The target is an 8-oxo-dGTP diphosphatase from Actinomycetes: MTLPVRRSRAGRYGARRGPRGGKGADVSEATREPVPAPPGTTLVVGAAIVRDGRLLAAQRAAPAALRGGWEFPGGKVDPGETPVQALLRECREELDVRVEPGPELLPRTGAAWPLSERAVMRVWLARVAEGEPRAVEHLALRWLAADELLDVAWLAADLPVVAAVRPYLSGAWVS

The starting design is a 64-residue minibinder: MSIKEFFERLRKKVKNDPGLQRILNKMMKKAAELDDPREWEEFAKALEMFIEEYLFPEEEEEEE

Modelled complex:
Amino acid sequence: MTLPVRRSRAGRYGARRGPRGGKGADVSEATREPVPAPPGTTLVVGAAIVRDGRLLAAQRAAPAALRGGWEFPGGKVDPGETPVQALLRECREELDVRVEPGPELLPRTGAAWPLSERAVMRVWLARVAEGEPRAVEHLALRWLAADELLDVAWLAADLPVVAAVRPYLSGAWVS
Amino acid sequence: MSIKEFFERLRKKVKNDPGLQRILNKMMKKAAELDDPREWEEFAKALEMFIEEYLFPEEEEEEE
């Protein structure tokens, strides 16, 4: 008997819960098409940029309600872009770097990270391939070690992603 | 449920983690600034999801 749908992490998995079947769900779909957002839902992409065991966090400058909160760099997907194309564009625009995307970081349940009633975020691990990150649009940037991840005031919606990135800061993710 | 009751539940889940307790204290202060019930609901969902992801990190395959 084939096990139902996979865990959210490509090829790695946890207990059989939610939309997944038992261990038979084909989790080799690392490149599988993500579930589309419901109609009327905005898709935002974010980069979990890791270097030398540290995560890059960015402090928002705008809008006023979010100013000063820390987030994963990224933004909305433009018409005609794939999510990964948007990720690369946003990293160039916001940080002045070219990144190399790695695997998508998925929640334990669901296919995307909730941001609001009408927005979800998809996040990829990434590394800097060219350049050195600059705060082009942010108030500040900070590289956070694993034991420093909670030392900045993350926007609440980003906190679940911060928790999920932790295993990749202890050397689990190949450079 | 009230803000106080919500945070008491989360504190029980993380009673042995001083870093998470510090975060919950900061989040309780932020919660006190929320006037809109929808903002409160989104905030609470994010915080519950954070705790679940924190306590159950994806990484291990247990051999079965």
């Amino acid at each position: 008997m084939t096990l139902p749908v996979r865990r959210s992490r490509a090829g790695r998995y946890g207990a059989r819960r939610g939309p997944r079947g038992g261990k038979g769900a084909d989790v080799s779909e690392a490149t599988r098409e993500p579930v589309p957002a419901p109609p009327g839902t905005t898709l935002v992409v974010g980069a979990a940029i890791v270097r030398d065991g540290r995560l890059l966090a960015a402090q928002r400058a705008a809008p006023a309600a979010l100013r000063g909160g820390w987030e994963f760099p990224g933004g909305k997907v433009d018409p005609g872009e794939t999510p990964v194309q948007a990720l690369l564009r946003e990293c160039r625009e916001e940080l002045d770097v070219r990144v190399e995307p790695g695997p998508e970081l998925l929640p334990r349940t669901g296919a995307a990270w909730p941001l609001s009633e009408r927005a979800v975020m998809r996040v990829w691990l990434a590394r800097v391939a060219e350049g050195e990150p600059r705060a082009v649009e942010h108030l500040a940037l900070r590289w956070l070690a694993a034991d420093e991840l909670l030392d900045v005031a993350w926007l609440a919606a980003d906190l679940p992603v911060v928790a999920a990135v932790r295993p990749y800061l202890s050397g689990a993710w190949v450079s | 449920m009230s803000i106080k009751e919500f945070f008491e539940r989360l504190r029980k889940k993380v009673k042995n983690d001083p870093g998470l307790q510090r975060i919950l204290n900061k989040m309780m202060k932020k919660a006190a600034e929320l006037d809109d019930p929808r903002e409160w609901e989104e905030f609470a969902k994010a915080l519950e999801m954070f705790i679940e992801e924190y306590l159950f990190p994806e990484e291990e395959e247990e051999e079965e």

The binder's second and third helices lie against a largely nonpolar target patch formed by L150, W113, P114 and the helical stretch around A156, P160 and A163. Target R108, D151 and R166 offer polar contacts. All structures and binding changes here are computed predictions, not measurements. Each variant is compared with the reference, the best design so far.

## Methionine at 54

Binder Y54, in helix 3, rests on target A163 and R166 and makes a backbone hydrogen bond with R166. Can the Y54→M variant out-bind the reference?

No, it is predicted to fall short. No reliable pose emerges; a flexible chain may be a poor substitute for the flat ring.

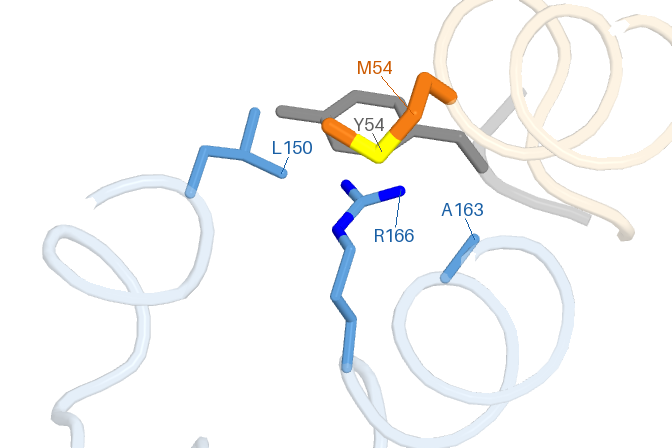
Y54→M near target L150, A163 and R166, with the old side chain gray, the new one orange and target residues blue. These views use one predicted model apiece and draw its polar contacts as dashes; the text follows the consensus of the predictions, so the two can differ.

## Methionine at 30

Binder K30, in helix 2, hydrogen-bonds to the backbone of target W154. How does K30→M alter the interaction?

The predicted interaction is greatly diminished, and the binder's placement becomes uncertain. Methionine offers similar length but no hydrogen-bond donor, which probably matters here.

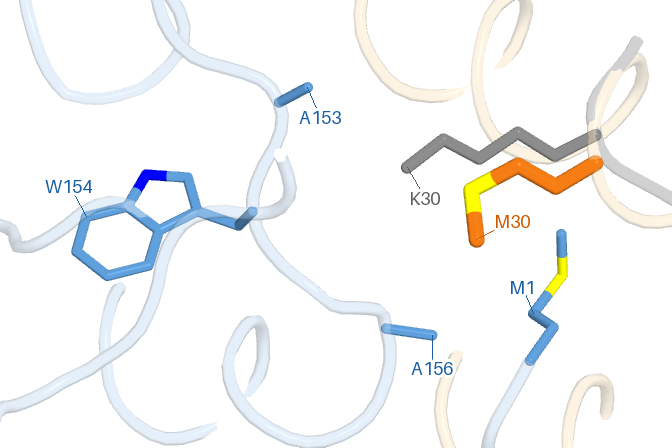
K30→M near target A153, W154 and A156.

## Leucine at 52

Binder E52, in helix 3, only grazes target R108. Does E52→L at least match the reference?

No, it is predicted to fall far short, with no dependable pose. So light a contact hardly explains this, though losing a negative charge near arginine may contribute.

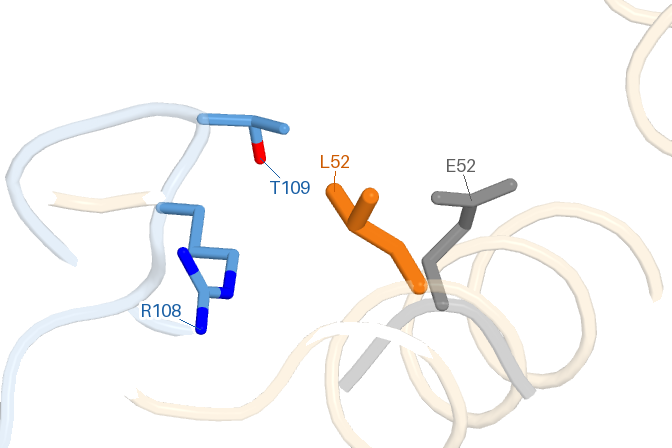
E52→L near target R108 and T109.

## Charges at 20 and 43

Binder L20, in helix 2, brushes target L150, while F43, in helix 3, sits against target A156. Does combining L20→E and F43→R help, hurt or do neither?

It hurts predicted binding badly, leaving no settled pose. Both swaps bring charge toward nonpolar surface, so either could be responsible.

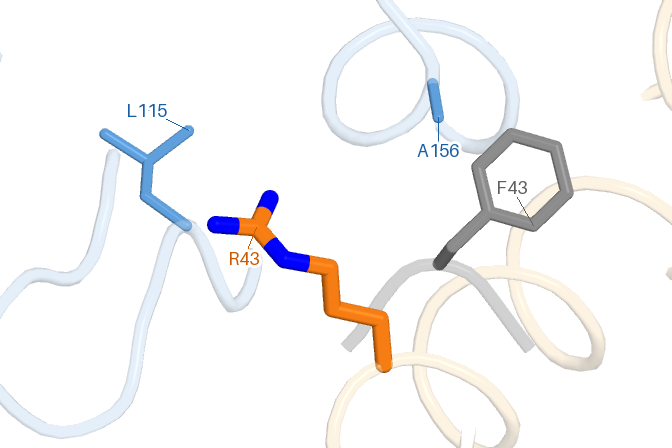
F43→R, overlaid on the reference pose, near target L115 and A156.

## Valine at 59

Binder E59, in the tail, has no lasting target contact. Does E59→V bind more or less avidly?

About equally, by prediction. Valine finds no steady partner either. The pose moves and binder E58 loses its salt bridge to target R12, suggesting that bridge is dispensable. The starting design remains the reference.

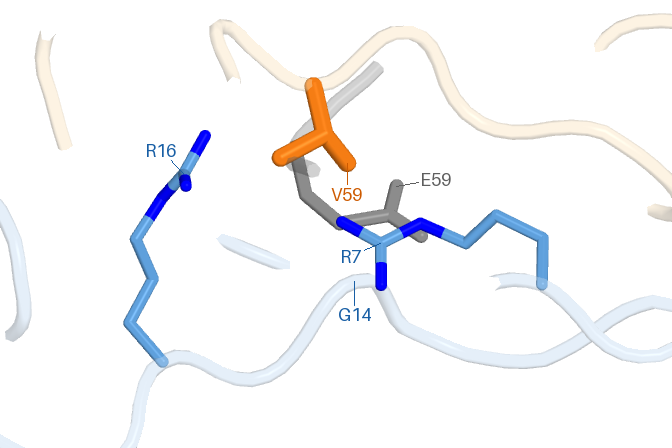
E59→V near target R7, G14 and R16, with the old binder overlaid on the new pose.

## Glutamate at 50

Binder F50, in helix 3, nestles among target L150, L159, P160 and A163. What does F50→E do to complex formation?

It is predicted to be strongly disfavoured, and no convincing pose remains. Burying a carboxylate among nonpolar side chains probably costs hydration with nothing in return.

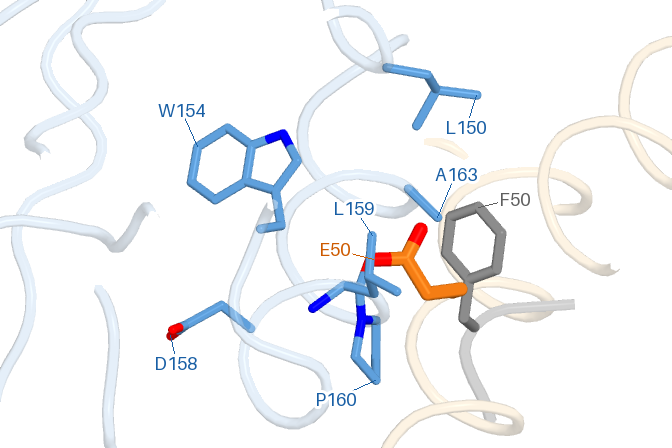
F50→E, overlaid on the reference pose, near target L150, L159, P160 and A163.

## Glutamine at 54

Binder Y54 lies against target A163 and R166. Can Y54→Q out-bind the reference?

No, it is predicted to fall far short, without a reliable pose. Neither polar glutamine nor nonpolar methionine replaces tyrosine, which points toward the ring itself.

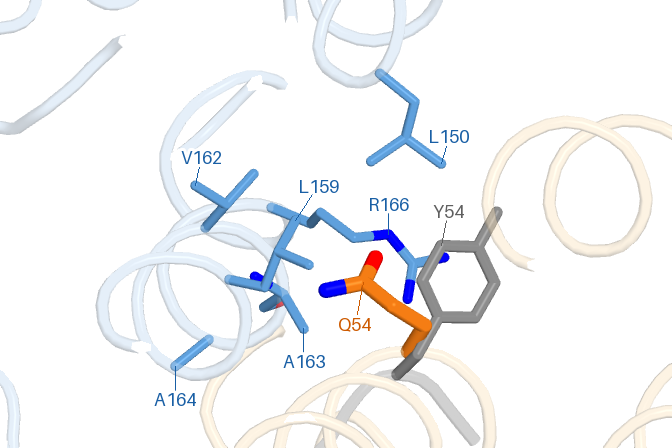
Y54→Q, overlaid on the reference pose, near target L150, A163 and R166.

## Isoleucine at 49

Binder M49, in helix 3, fits against target P107, W113, P114 and P160. How does M49→I alter the interaction?

The modelled interaction is sharply diminished, and the pose is uncertain. Isoleucine is also nonpolar, but being shorter and branched, it probably cannot reach between these rings.

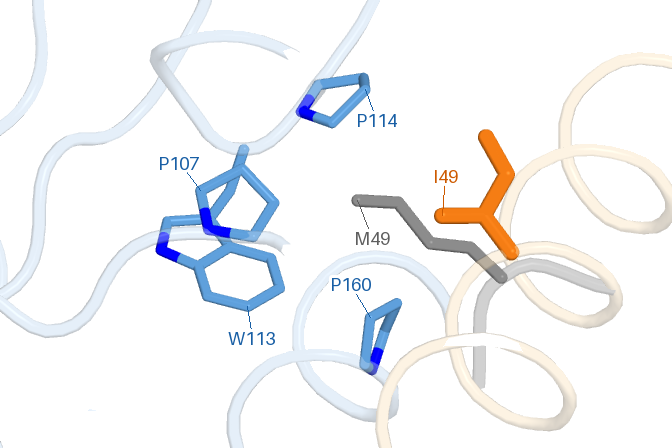
M49→I, overlaid on the reference pose, near target P107, W113, P114 and P160.

## Glutamate at 19

Binder G19, in helix 2, makes no steady target contact. Does G19→E at least match the reference?

Yes, it is predicted to surpass it, and becomes the reference. E19 has no steady contact either, but the binder shifts: its A46 gains target P160, its E42 leaves target S116 and E117, and its Y54 leaves target A163. These changes do not clearly explain the gain; replacing glycine may steady the helix.

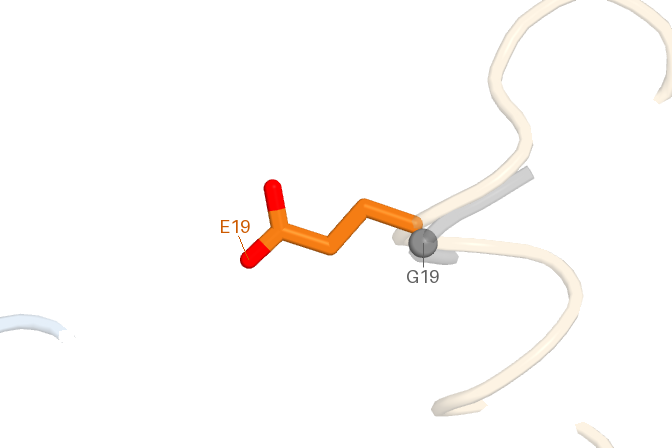
G19→E, with the old binder overlaid on the new pose and no target residue close enough to draw.

## Arginine at 30

In this reference, binder K30 merely skims target V152 and A153. Does K30→R help, hurt or do neither?

It helps predicted binding and is carried forward. R30 restores the hydrogen bond to the target's W154 backbone, and in the adjusted pose binder K26 forms a salt bridge with target D151. Arginine's longer reach and extra donors probably supply what methionine could not.

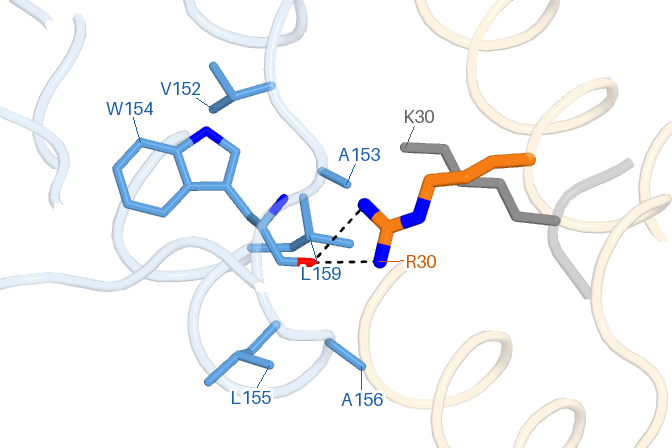
K30→R near target V152, A153 and W154.

## Swaps at 46 and 56

Binder A46, in helix 3, packs against target A156 and P160. Binder F56, in the tail, leans on target R108 and makes a backbone hydrogen bond with it. Does A46→G with F56→I bind more or less avidly?

Much less avidly, by prediction. The pose shifts, G46 only grazes target A156, L159 and P160, and I56 touches target R9 and R108 without the hydrogen bond. This variant cannot separate the two effects.

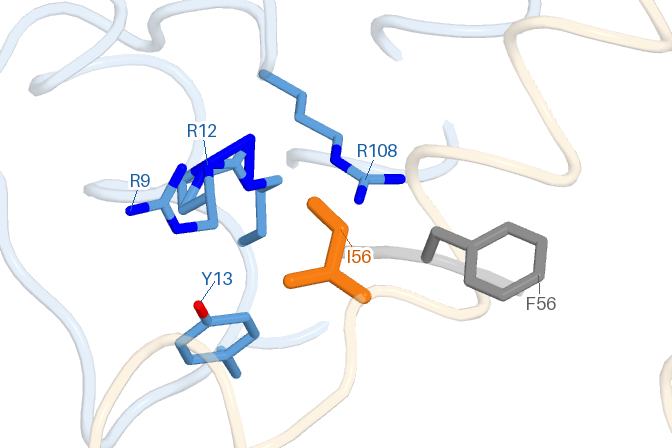
F56→I near target R9, R12, Y13 and R108.

## Glycine at 46

Binder A46 presents its methyl group to target A156 and P160. What does A46→G alone do to complex formation?

It is predicted to be strongly disfavoured. The binder shifts and G46 barely reaches the target. Glycine probably leaves a gap and loosens the helix. This swap suffices for a large loss, so the effect of F56→I remains unknown.

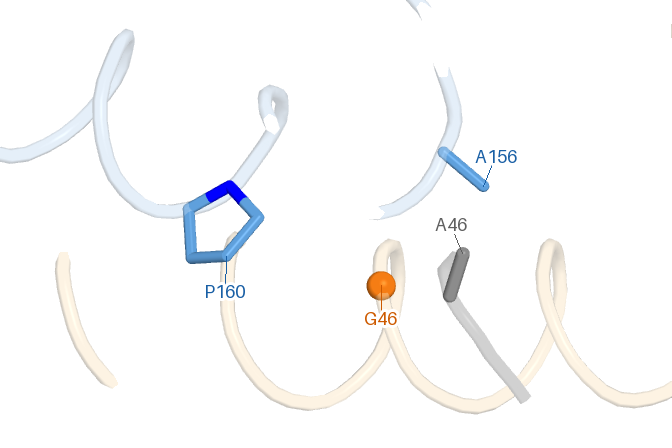
A46→G near target A156 and P160.

## Leucines at 43 and 58

Binder F43 rests on target A156, while E58, in the tail, now lacks a steady partner. Can F43→L with E58→L out-bind the reference?

Yes, it is predicted to, and both swaps join the reference. In a shifted pose, L43 brushes target A156 and L159, and L58 brushes target L106. Such faint contacts explain little, and neither swap can be credited alone.

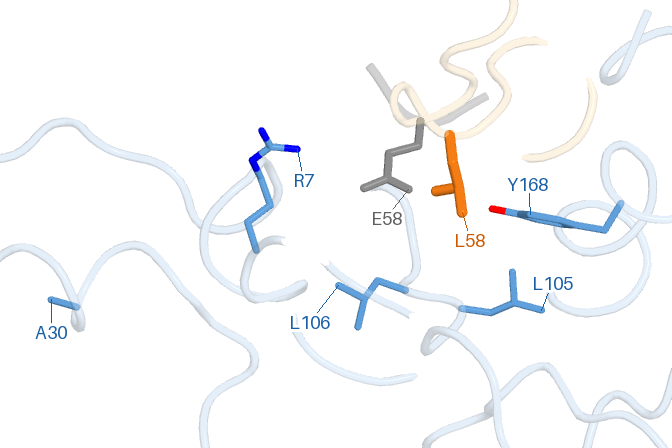
E58→L near target L105, L106 and Y168.

## Methionine at 54, new background

Binder Y54 now packs against target R166. How does Y54→M alter the interaction in this setting?

The predicted interaction is greatly diminished. The pose moves, and M54 touches both target A163 and R166. Touching is evidently not enough; a broad aromatic face probably suits arginine better.

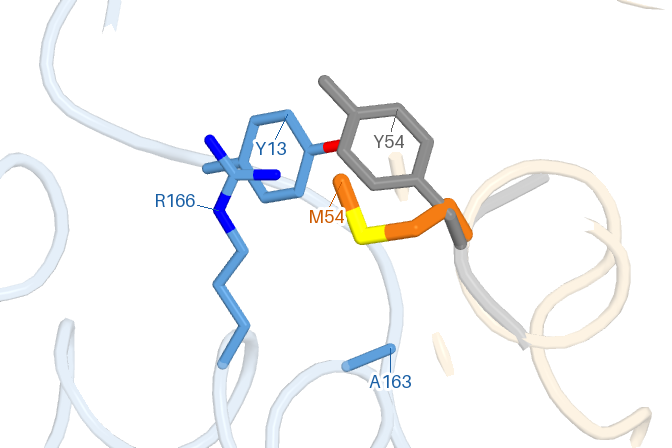
Y54→M near target Y13, A163 and R166, with the old binder overlaid on the new pose.

## Valine at 42

Binder E42, in helix 3, lightly touches target A156. Does E42→V at least match the reference?

No, it is predicted to fall far short. V42 meets target S116, and the binder shifts. Its R38 gains target E117, and its E19 reaches target L150 but nears the like-charged D151. Binder K26 loses its salt bridge, A46 its packing on target A156, and F56 its backbone bond. The new contacts seem a poor trade.

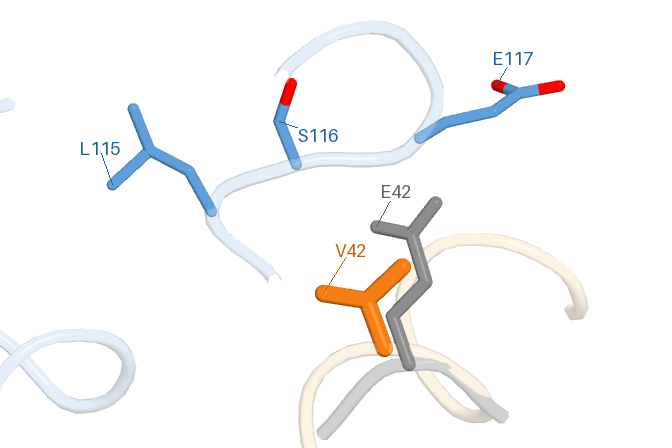
E42→V near target L115, S116 and E117, with the old binder overlaid on the new pose.

## Swaps at 27 and 46

Binder M27, in helix 2, grazes target L150 and L159, and A46 sits on target A156. Does M27→L with A46→G help, hurt or do neither?

It hurts predicted binding badly. L27 packs more closely on those leucines, but G46 makes only faint contact, and binder F56 loses its bond to target R108 as the pose shifts. Glycine is the likely cause, given its earlier effect alone.

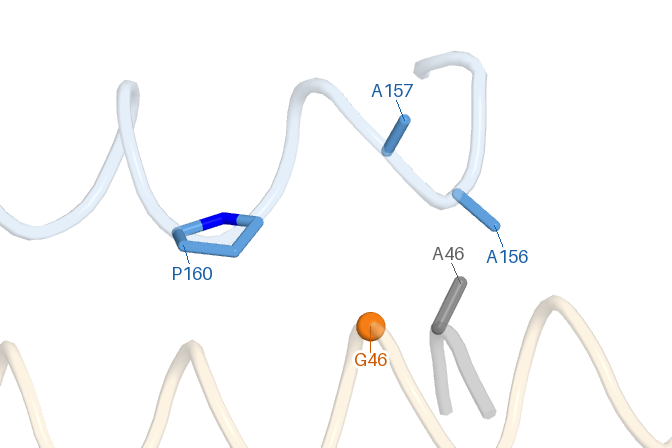
A46→G near target A156, A157 and P160.

## Tryptophan at 50

Binder F50 fills the space among target L150, L159, P160 and A163. Does F50→W bind more or less avidly?

Far less avidly, by prediction, with no trustworthy pose. Tryptophan is probably too bulky. Taken with glutamate, this suggests the pocket selects for both size and nonpolar character.

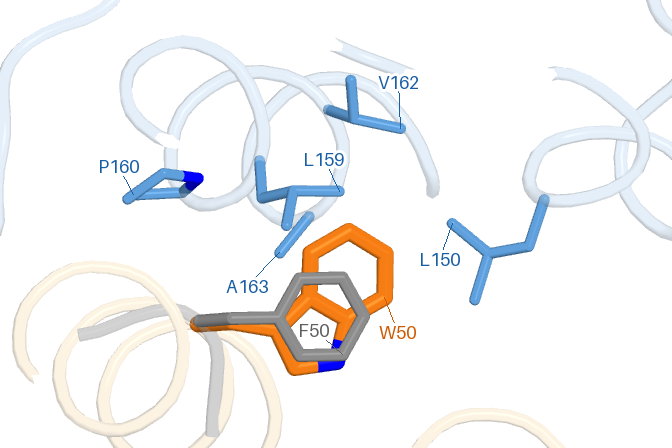
F50→W near target L150, L159, P160 and A163.

## Swaps at 54 and 57

Binder Y54 lies on target R166, and P57, in the tail, skims target R108 and P167. What does Y54→M with P57→V do to complex formation?

It is predicted to be strongly disfavoured. M54 touches target A163 and R166, V57 grazes target P167, and the shifted binder loses F56's backbone bond. Y54→M alone already causes a large loss, and valine does not rescue it.

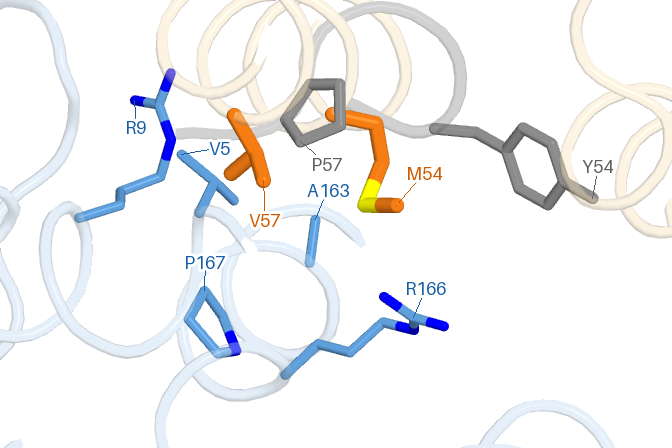
Y54→M and P57→V near target A163, R166 and P167.

## What the target wants

The best design carries G19→E, K30→R, F43→L and E58→L, and is predicted to bind far better than the start, with a confidently modelled interface.

Its sequence is: MSIKEFFERLRKKVKNDPELQRILNKMMKRAAELDDPREWEELAKALEMFIEEYLFPLEEEEEE

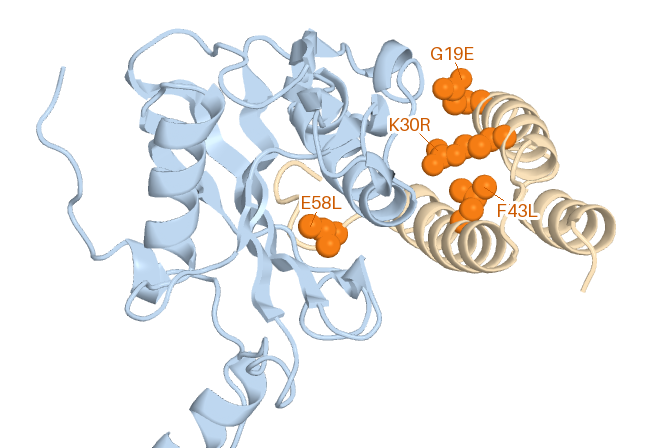
The final complex, with the target pale blue, the binder pale orange and side chains that differ from the start as orange spheres.

The predictions favor a closely fitted nonpolar face on binder helix 3: alanine at 46 against target A156, unbranched methionine at 49 against target W113, P114 and P160, phenylalanine at 50 in the pocket by target L150 and L159, and tyrosine at 54 against target R166.

Around it, they favor a long hydrogen-bond donor at binder 30, with arginine best of those tried, reaching the target's W154 backbone. The best model also has binder I23 on target L150, K26 paired with target D151, E53 and F56 bonded to target R108, and E60 bonded to target Y168. Glutamate is preferred to glycine at binder 19, and leucines at 43 and 58 are favored as a pair.

The predictions argue against glycine at binder 46, isoleucine at 49, charge or extra bulk at 50, losing the ring at 54 or the donor at 30, and charging 20 and 43 together. They also discourage nonpolar swaps for binder E42 and E52, however lightly those residues touch the target.